User: My target is a bacterial response regulator: MKPVILVIDDQKDERKLVRLLLRQYDCELVEASGAREGLEAARKRSPRLILIDHNMPGMSGYDAVFEMRQDALLRNTPVIMLTSRKFDPGFKEYMGMQGVSFLAKPVQAGTLVSTLTGLIGPLAKARPAGAPPAVPAAG

The starting nanobody is: QVQLVESGGGLVQPGGSLRLSCAASRSNFGNNLNGWYRQAPGKERESVASHFGRFPPVYADSVKGRFTISRDNAKNTVYLQMNSLKPEDTAVYYCTTFDVRTDESSWGQGTQVTVSS

The two are predicted to dock like this:
Amino acid sequence: MKPVILVIDDQKDERKLVRLLLRQYDCELVEASGAREGLEAARKRSPRLILIDHNMPGMSGYDAVFEMRQDALLRNTPVIMLTSRKFDPGFKEYMGMQGVSFLAKPVQAGTLVSTLTGLIGPLAKARPAGAPPAVPAAG
Amino acid sequence: QVQLVESGGGLVQPGGSLRLSCAASRSNFGNNLNGWYRQAPGKERESVASHFGRFPPVYADSVKGRFTISRDNAKNTVYLQMNSLKPEDTAVYYCTTFDVRTDESSWGQGTQVTVSS
């Protein structure tokens, strides 16, 4: 069974970037445009990993992670928080103890894949037949 | 900017207890990382305990099981209960806050804790 990865971000272009970066891998990407939609999708799809933007209208990425940690189905699901902001190292370390890793925006293929691999193991490559060309890696 | 004022430090015998308090000038608990750091003479500051929002607290290994961070939202006050104190705990203790929405940090002036017979 191929892994399910969930991306939660209110900005369509950010979700599209993640989708393009992951097309070369044999995984199913589920998208959500806000925290509540994302929590519902997470409960329904049981993703192996969640990518979430830290700053969203209504419920923040932090509040969404807290809700996940209260939910028996999602308590141990690894989270990568996507942000363009620099945070205090102490805050990053604190959130690391809560099962949250941080990645800088804009998301790059190399760092995304290496971080995913560290958290859930390597992803198999997608089969190339009939698939559109992958977006070229930045390097 | 949030102002932080520590109190409750002093001289205590090994094995004793102290409770430090950190009063904040305004409420900041829901969106702030609240923490306690300490600095012994000639050493770098180190994190002792921290707490963000509704997440569980995190402690340094050297104090785990002996120290407890807590808060009273009505009083805008963060506490550090220190039990089974050791001479190695002797330091100036600082209360800190980091606002995750603004990336702003605030530090108190510190309170001395001395553990000595």

How does it sit?

Model: Numbering each chain sequentially, the binder's Leu33 and CDR2 cover a hydrophobic patch around target Phe66, Phe91 and Tyr94, while CDR3 meets the target loop from Arg85 to Asp88. All structures and binding changes here are computed, not measured.

User: What about binder phenylalanines 52 and 98 to leucine, threonine 102 to phenylalanine and aspartate 103 to glutamate?

Model: Both phenylalanines touch target Phe91, Thr102 grazes target Arg85, and Asp103 salt-bridges it. Predicted affinity decreases sharply, with no reliable pose to show why.

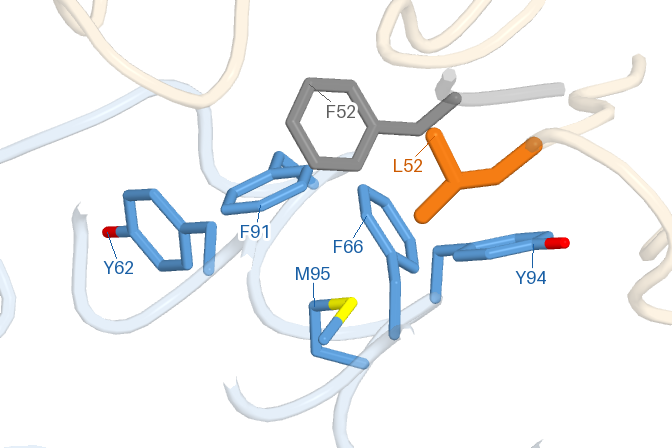
Phenylalanine 52 (gray) to leucine (orange), with target Tyr62, Phe91 and Tyr94 (blue). Throughout, dashed lines are the polar contacts of just the one model drawn; the text follows the consensus of the predictions, so the two can differ.

User: And phenylalanine 98 to tyrosine?

Model: Phe98 lies against target Phe87, Asp88 and Phe91. The substitution is predicted to be beneficial and enters the parent sequence. Tyrosine keeps that packing and hydrogen-bonds to Asp88's backbone, probably explaining the gain.

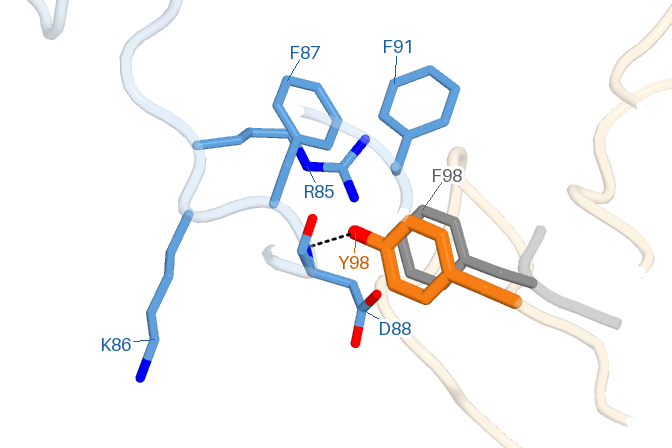
Phenylalanine 98 to tyrosine, with target Phe87, Asp88 and Phe91.

User: Leucine 33 to valine with tyrosine 98 to tryptophan?

Model: Both original residues contact target Phe91. This pair is predicted to be very harmful. No dependable pose emerges, though valine may fall short or tryptophan may crowd the loop.

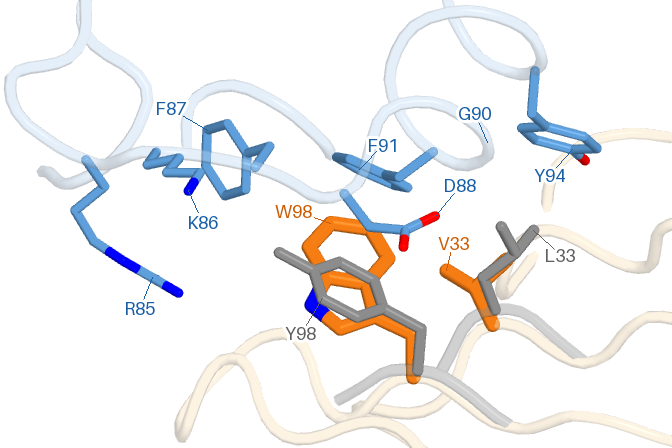
Both substitutions overlaid on the earlier pose, with target Asp88, Phe91 and Tyr94.

User: Leucine 33 to serine with aspartate 103 to tyrosine?

Model: Leu33 meets target Phe91 and Tyr94, while Asp103 now only brushes the loop. The variant is predicted to be strongly deleterious. Its placement is uncertain, but serine would offer those rings little hydrophobic surface.

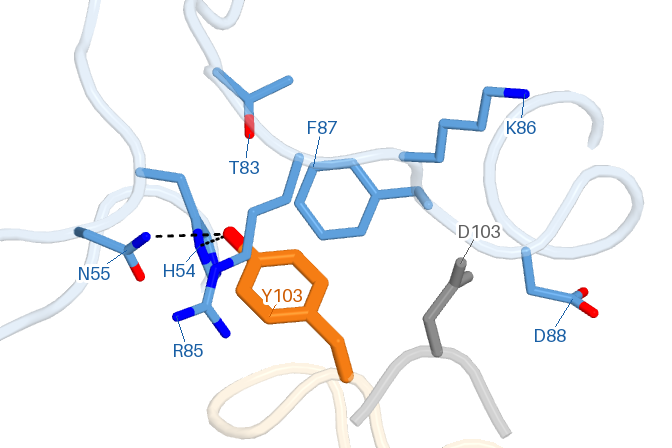
Aspartate 103 to tyrosine, with target Arg85 through Asp88.

User: Arginine 54 to lysine with aspartate 103 to alanine?

Model: Arg54 touches target Phe66 and salt-bridges target Asp63 and Glu67; Asp103 skims the loop. Predicted affinity decreases. Lys54 keeps the packing but neither bridge, a plausible cost, while Ala103 hardly reaches target Arg85.

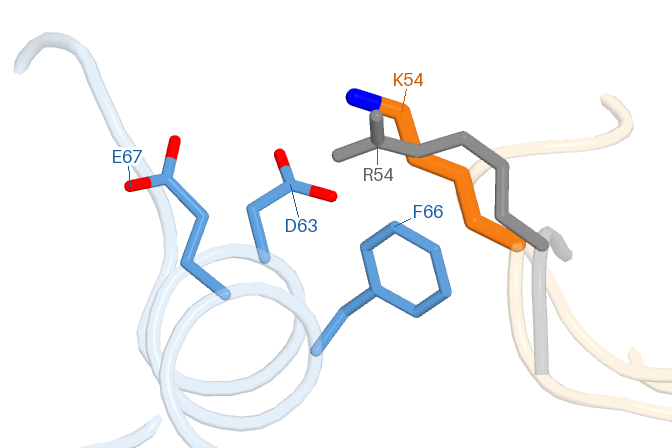
Arginine 54 to lysine, with target Asp63, Phe66 and Glu67.

User: How about leucine 33 to phenylalanine, phenylalanines 52 and 55 to leucine, and aspartate 103 to asparagine?

Model: The first three surround target Tyr94, and Asp103 sits loosely by the loop. Together the substitutions are predicted to be helpful, giving a new parent sequence. Phe33 additionally reaches target Gly90, both leucines meet target Phe66, and Asn103 hydrogen-bonds to target Arg85 and the Lys86 backbone. Binder Tyr98, Arg101 and Ser105 gain polar links to target Arg85, Asp63 and Asp88, respectively, although Arg54 loses target Phe66 and Glu67. The interface seems to resettle, so no single substitution earns the credit.

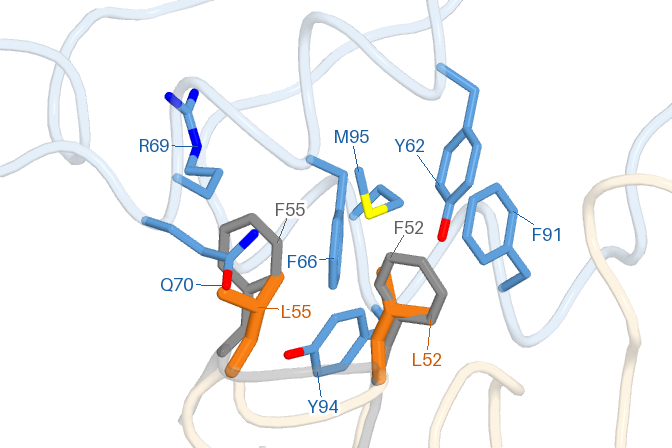
Phenylalanines 52 and 55 to leucine, with the old binder overlaid on the new pose near target Phe66 and Tyr94.

User: Phenylalanine 33 to tyrosine with glycine 53 to proline?

Model: Phe33 rests on target Gly90, Phe91 and Tyr94; Gly53 has no stable partner. Predicted affinity increases, and both substitutions join the parent sequence. Tyr33 adds a hydrogen bond to Gly90's backbone, while Pro53 grazes target Phe66 and may stiffen CDR2. Either could contribute.

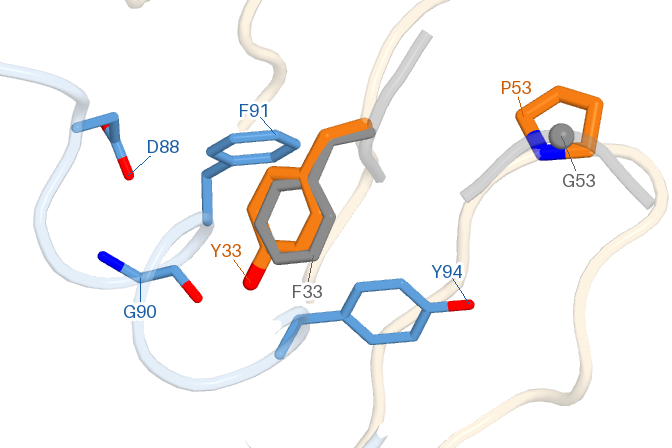
Phenylalanine 33 to tyrosine and glycine 53 to proline, with target Gly90, Phe91 and Tyr94.

User: Tyrosine 33 and serine 50 to arginine, asparagine 103 to leucine, and serine 105 to threonine?

Model: Tyr33, Asn103 and Ser105 all hydrogen-bond to the target, and Ser50 brushes its Tyr94. Predicted affinity falls steeply. The pose is unresolved, but charges beside aromatic rings and a lost amide are possible causes.

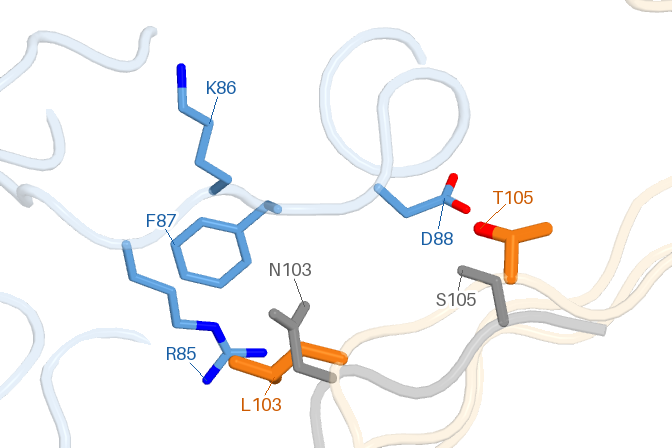
Asparagine 103 to leucine and serine 105 to threonine, overlaid on the earlier pose by target Arg85 through Asp88.

User: Leucine 52 to alanine, proline 53 to aspartate, arginine 101 to lysine and asparagine 103 to serine?

Model: Leu52 contacts target Tyr62, Phe66 and Tyr94, Pro53 skims Phe66, Arg101 pairs with target Asp63, and Asn103 holds the loop. The set is predicted to be deleterious. Ala52 loses Tyr62, Lys101 the salt bridge and Ser103 the bond to target Lys86, suggesting that reach matters.

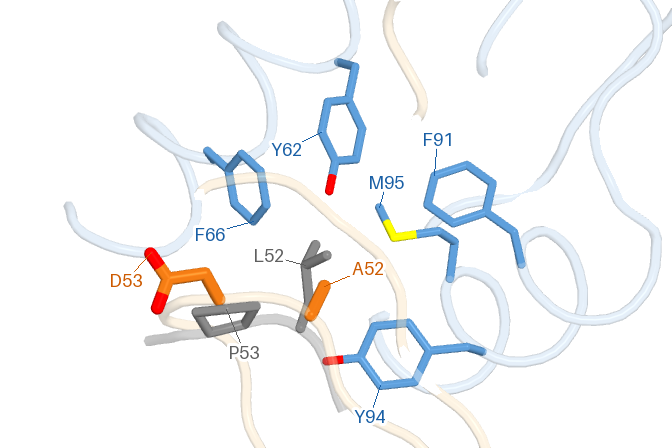
Leucine 52 to alanine and proline 53 to aspartate, with target Tyr62, Phe66 and Tyr94.

User: Valine 100 to leucine alone?

Model: Val100 nestles among target Tyr62, Phe87 and Phe91. Leucine is predicted to be harmful. It loses Phe87, and binder Arg101 loses its salt bridge, so the longer side chain may displace CDR3.

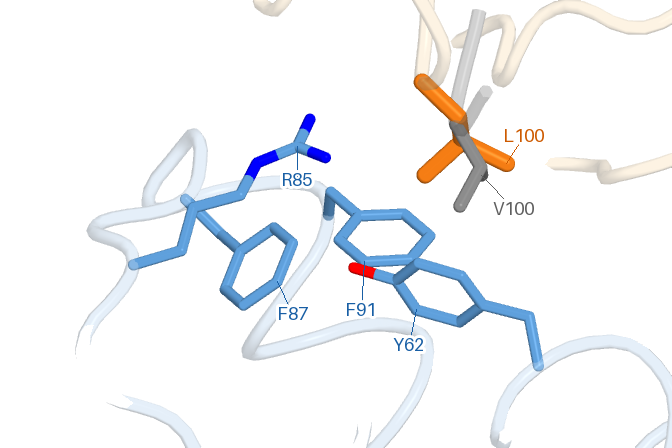
Valine 100 to leucine, with target Tyr62, Phe87 and Phe91.

User: Arginine 54 to glycine with valine 58 to alanine?

Model: Arg54 leans on target Phe66, and Val58 on target Tyr94 and Met97. The variant is predicted to be neutral, so the parent sequence stays. Ala58 keeps both contacts, and the Gly54 backbone bonds to target Gln70. Arginine may be dispensable now that its salt bridges are gone.

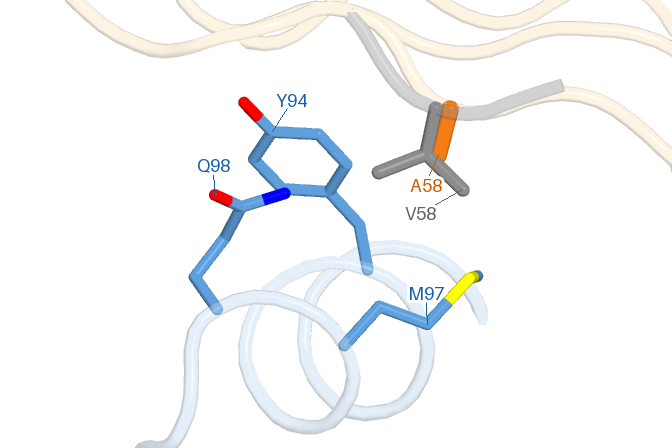
Valine 58 to alanine, with target Tyr94 and Met97.

User: Leucine 55 to alanine with aspartate 99 to phenylalanine?

Model: Leu55 spans target Phe66, Arg69 and Tyr94; Asp99 scarcely meets target Arg85. Here predicted affinity decreases. Ala55 only grazes Tyr94, Phe99 finds no lasting partner, and CDR2 loses backbone hydrogen bonds, perhaps because leucine braces it.

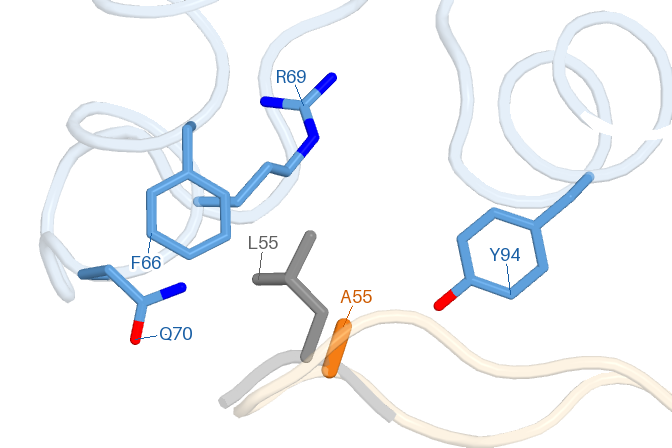
Leucine 55 to alanine, with target Phe66, Arg69 and Tyr94.

User: Arginine 54 to lysine, valine 58 to isoleucine, aspartate 99 to asparagine and asparagine 103 to aspartate?

Model: Arg54 and Val58 touch the target helices, Asp99 lies near target Arg85, and Asn103 bonds to it. These substitutions are predicted to be harmless but are not kept. Lys54 shifts to target Gln70, Ile58 packs as valine does, and Asp103 salt-bridges Arg85, possibly offsetting its lost hydrogen bonds.

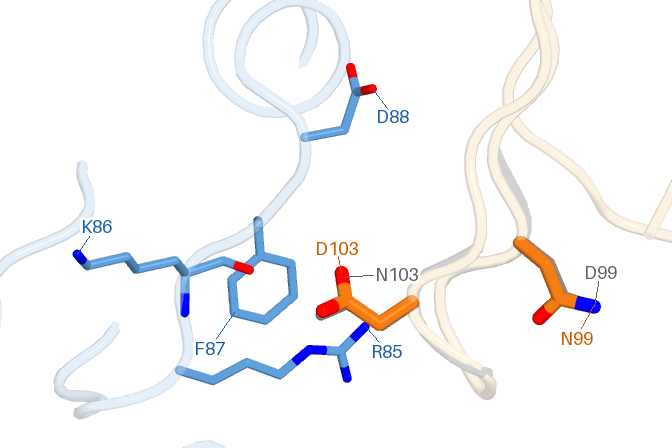
Asparagine 103 to aspartate and aspartate 99 to asparagine, with target Arg85 and Lys86.

User: Glycine 30 to serine with valine 58 to alanine?

Model: Gly30 makes no consistent contact, while Val58 meets target Tyr94 and Met97. Predicted affinity is about unchanged, and the parent sequence stands. Ala58 loses Met97 and CDR2 sheds backbone bonds, so the contacts do not explain this tolerance.

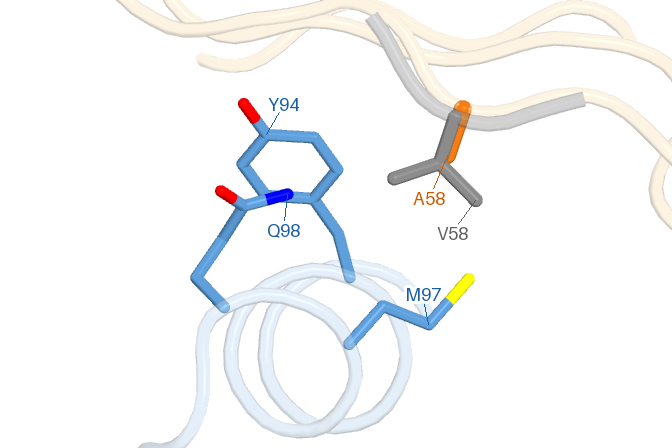
Valine 58 to alanine, with target Tyr94, Met97 and Gln98.

User: Serine 50 to phenylalanine?

Model: Ser50 lightly touches target Tyr94. The substitution is predicted to be deleterious. The ring presses against target Glu93 and Tyr94, but binder Leu52 loses its backbone bond to Tyr94, suggesting that bulk pushes CDR2 aside.

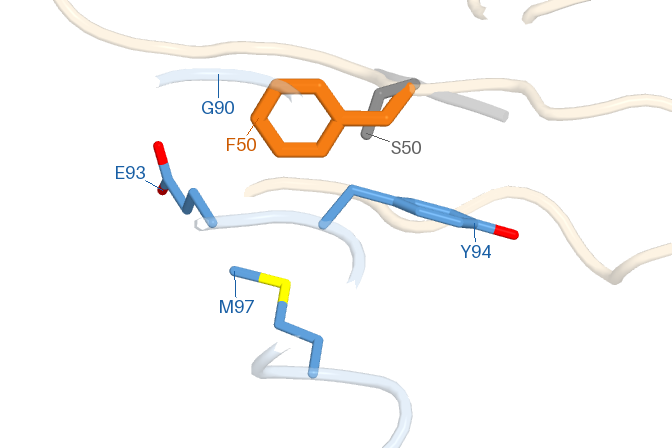
Serine 50 to phenylalanine, with target Glu93 and Tyr94.

User: Asparagine 103 to glutamine?

Model: Asn103 bonds to target Arg85 and the Lys86 backbone. Predicted affinity decreases. Glutamine keeps both bonds, yet binder Tyr98 loses its own to Arg85, so the extra length may disturb the network.

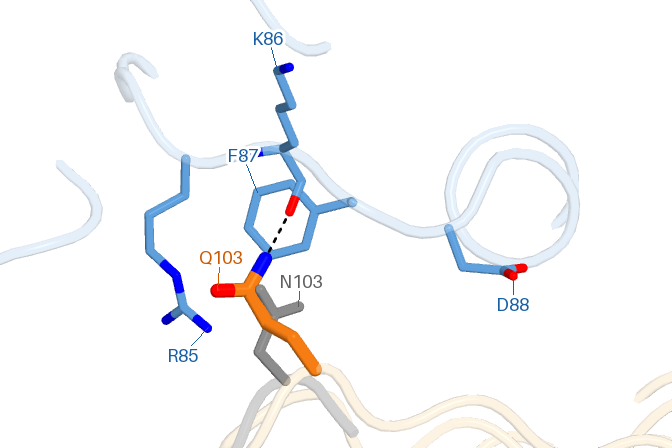
Asparagine 103 to glutamine, with target Arg85 and Lys86.

User: Which design comes out best, and what does this target want?

Model: The variant that introduces Tyr33 and Pro53 leads, with predicted affinity far above the start: QVQLVESGGGLVQPGGSLRLSCAASRSNFGNNYNGWYRQAPGKERESVASHLPRLPPVYADSVKGRFTISRDNAKNTVYLQMNSLKPEDTAVYYCTTYDVRTNESSWGQGTQVTVSS

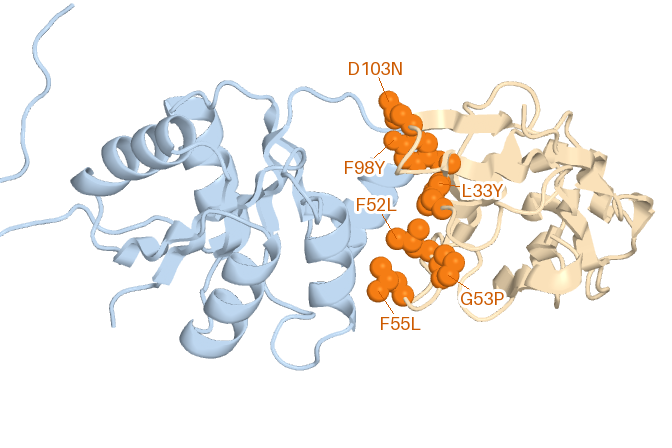
The final complex, with the target pale blue, the binder pale orange and substituted side chains as orange spheres.

The predictions favor tyrosines at binder positions 33 and 98, which cover target Phe91 while adding hydrogen bonds. They favor medium aliphatic side chains against the target's aromatic patch, namely Leu52, Leu55 and a compact Val100, with the CDR2 backbone bonded to target Tyr94. Around that core, they prefer Arg101 facing target Asp63, a short polar residue such as Asn103 at target Arg85, and Ser105 beside target Asp88.

Binder positions 54 and 58 tolerate some variation in the final interface. The predictions argue against bulk at 50 and longer side chains at 100 or 103. Less certainly, since these come only in combinations, they also disfavor small or charged residues at 33, leucine or tryptophan at 98, and alanine at 52 or 55.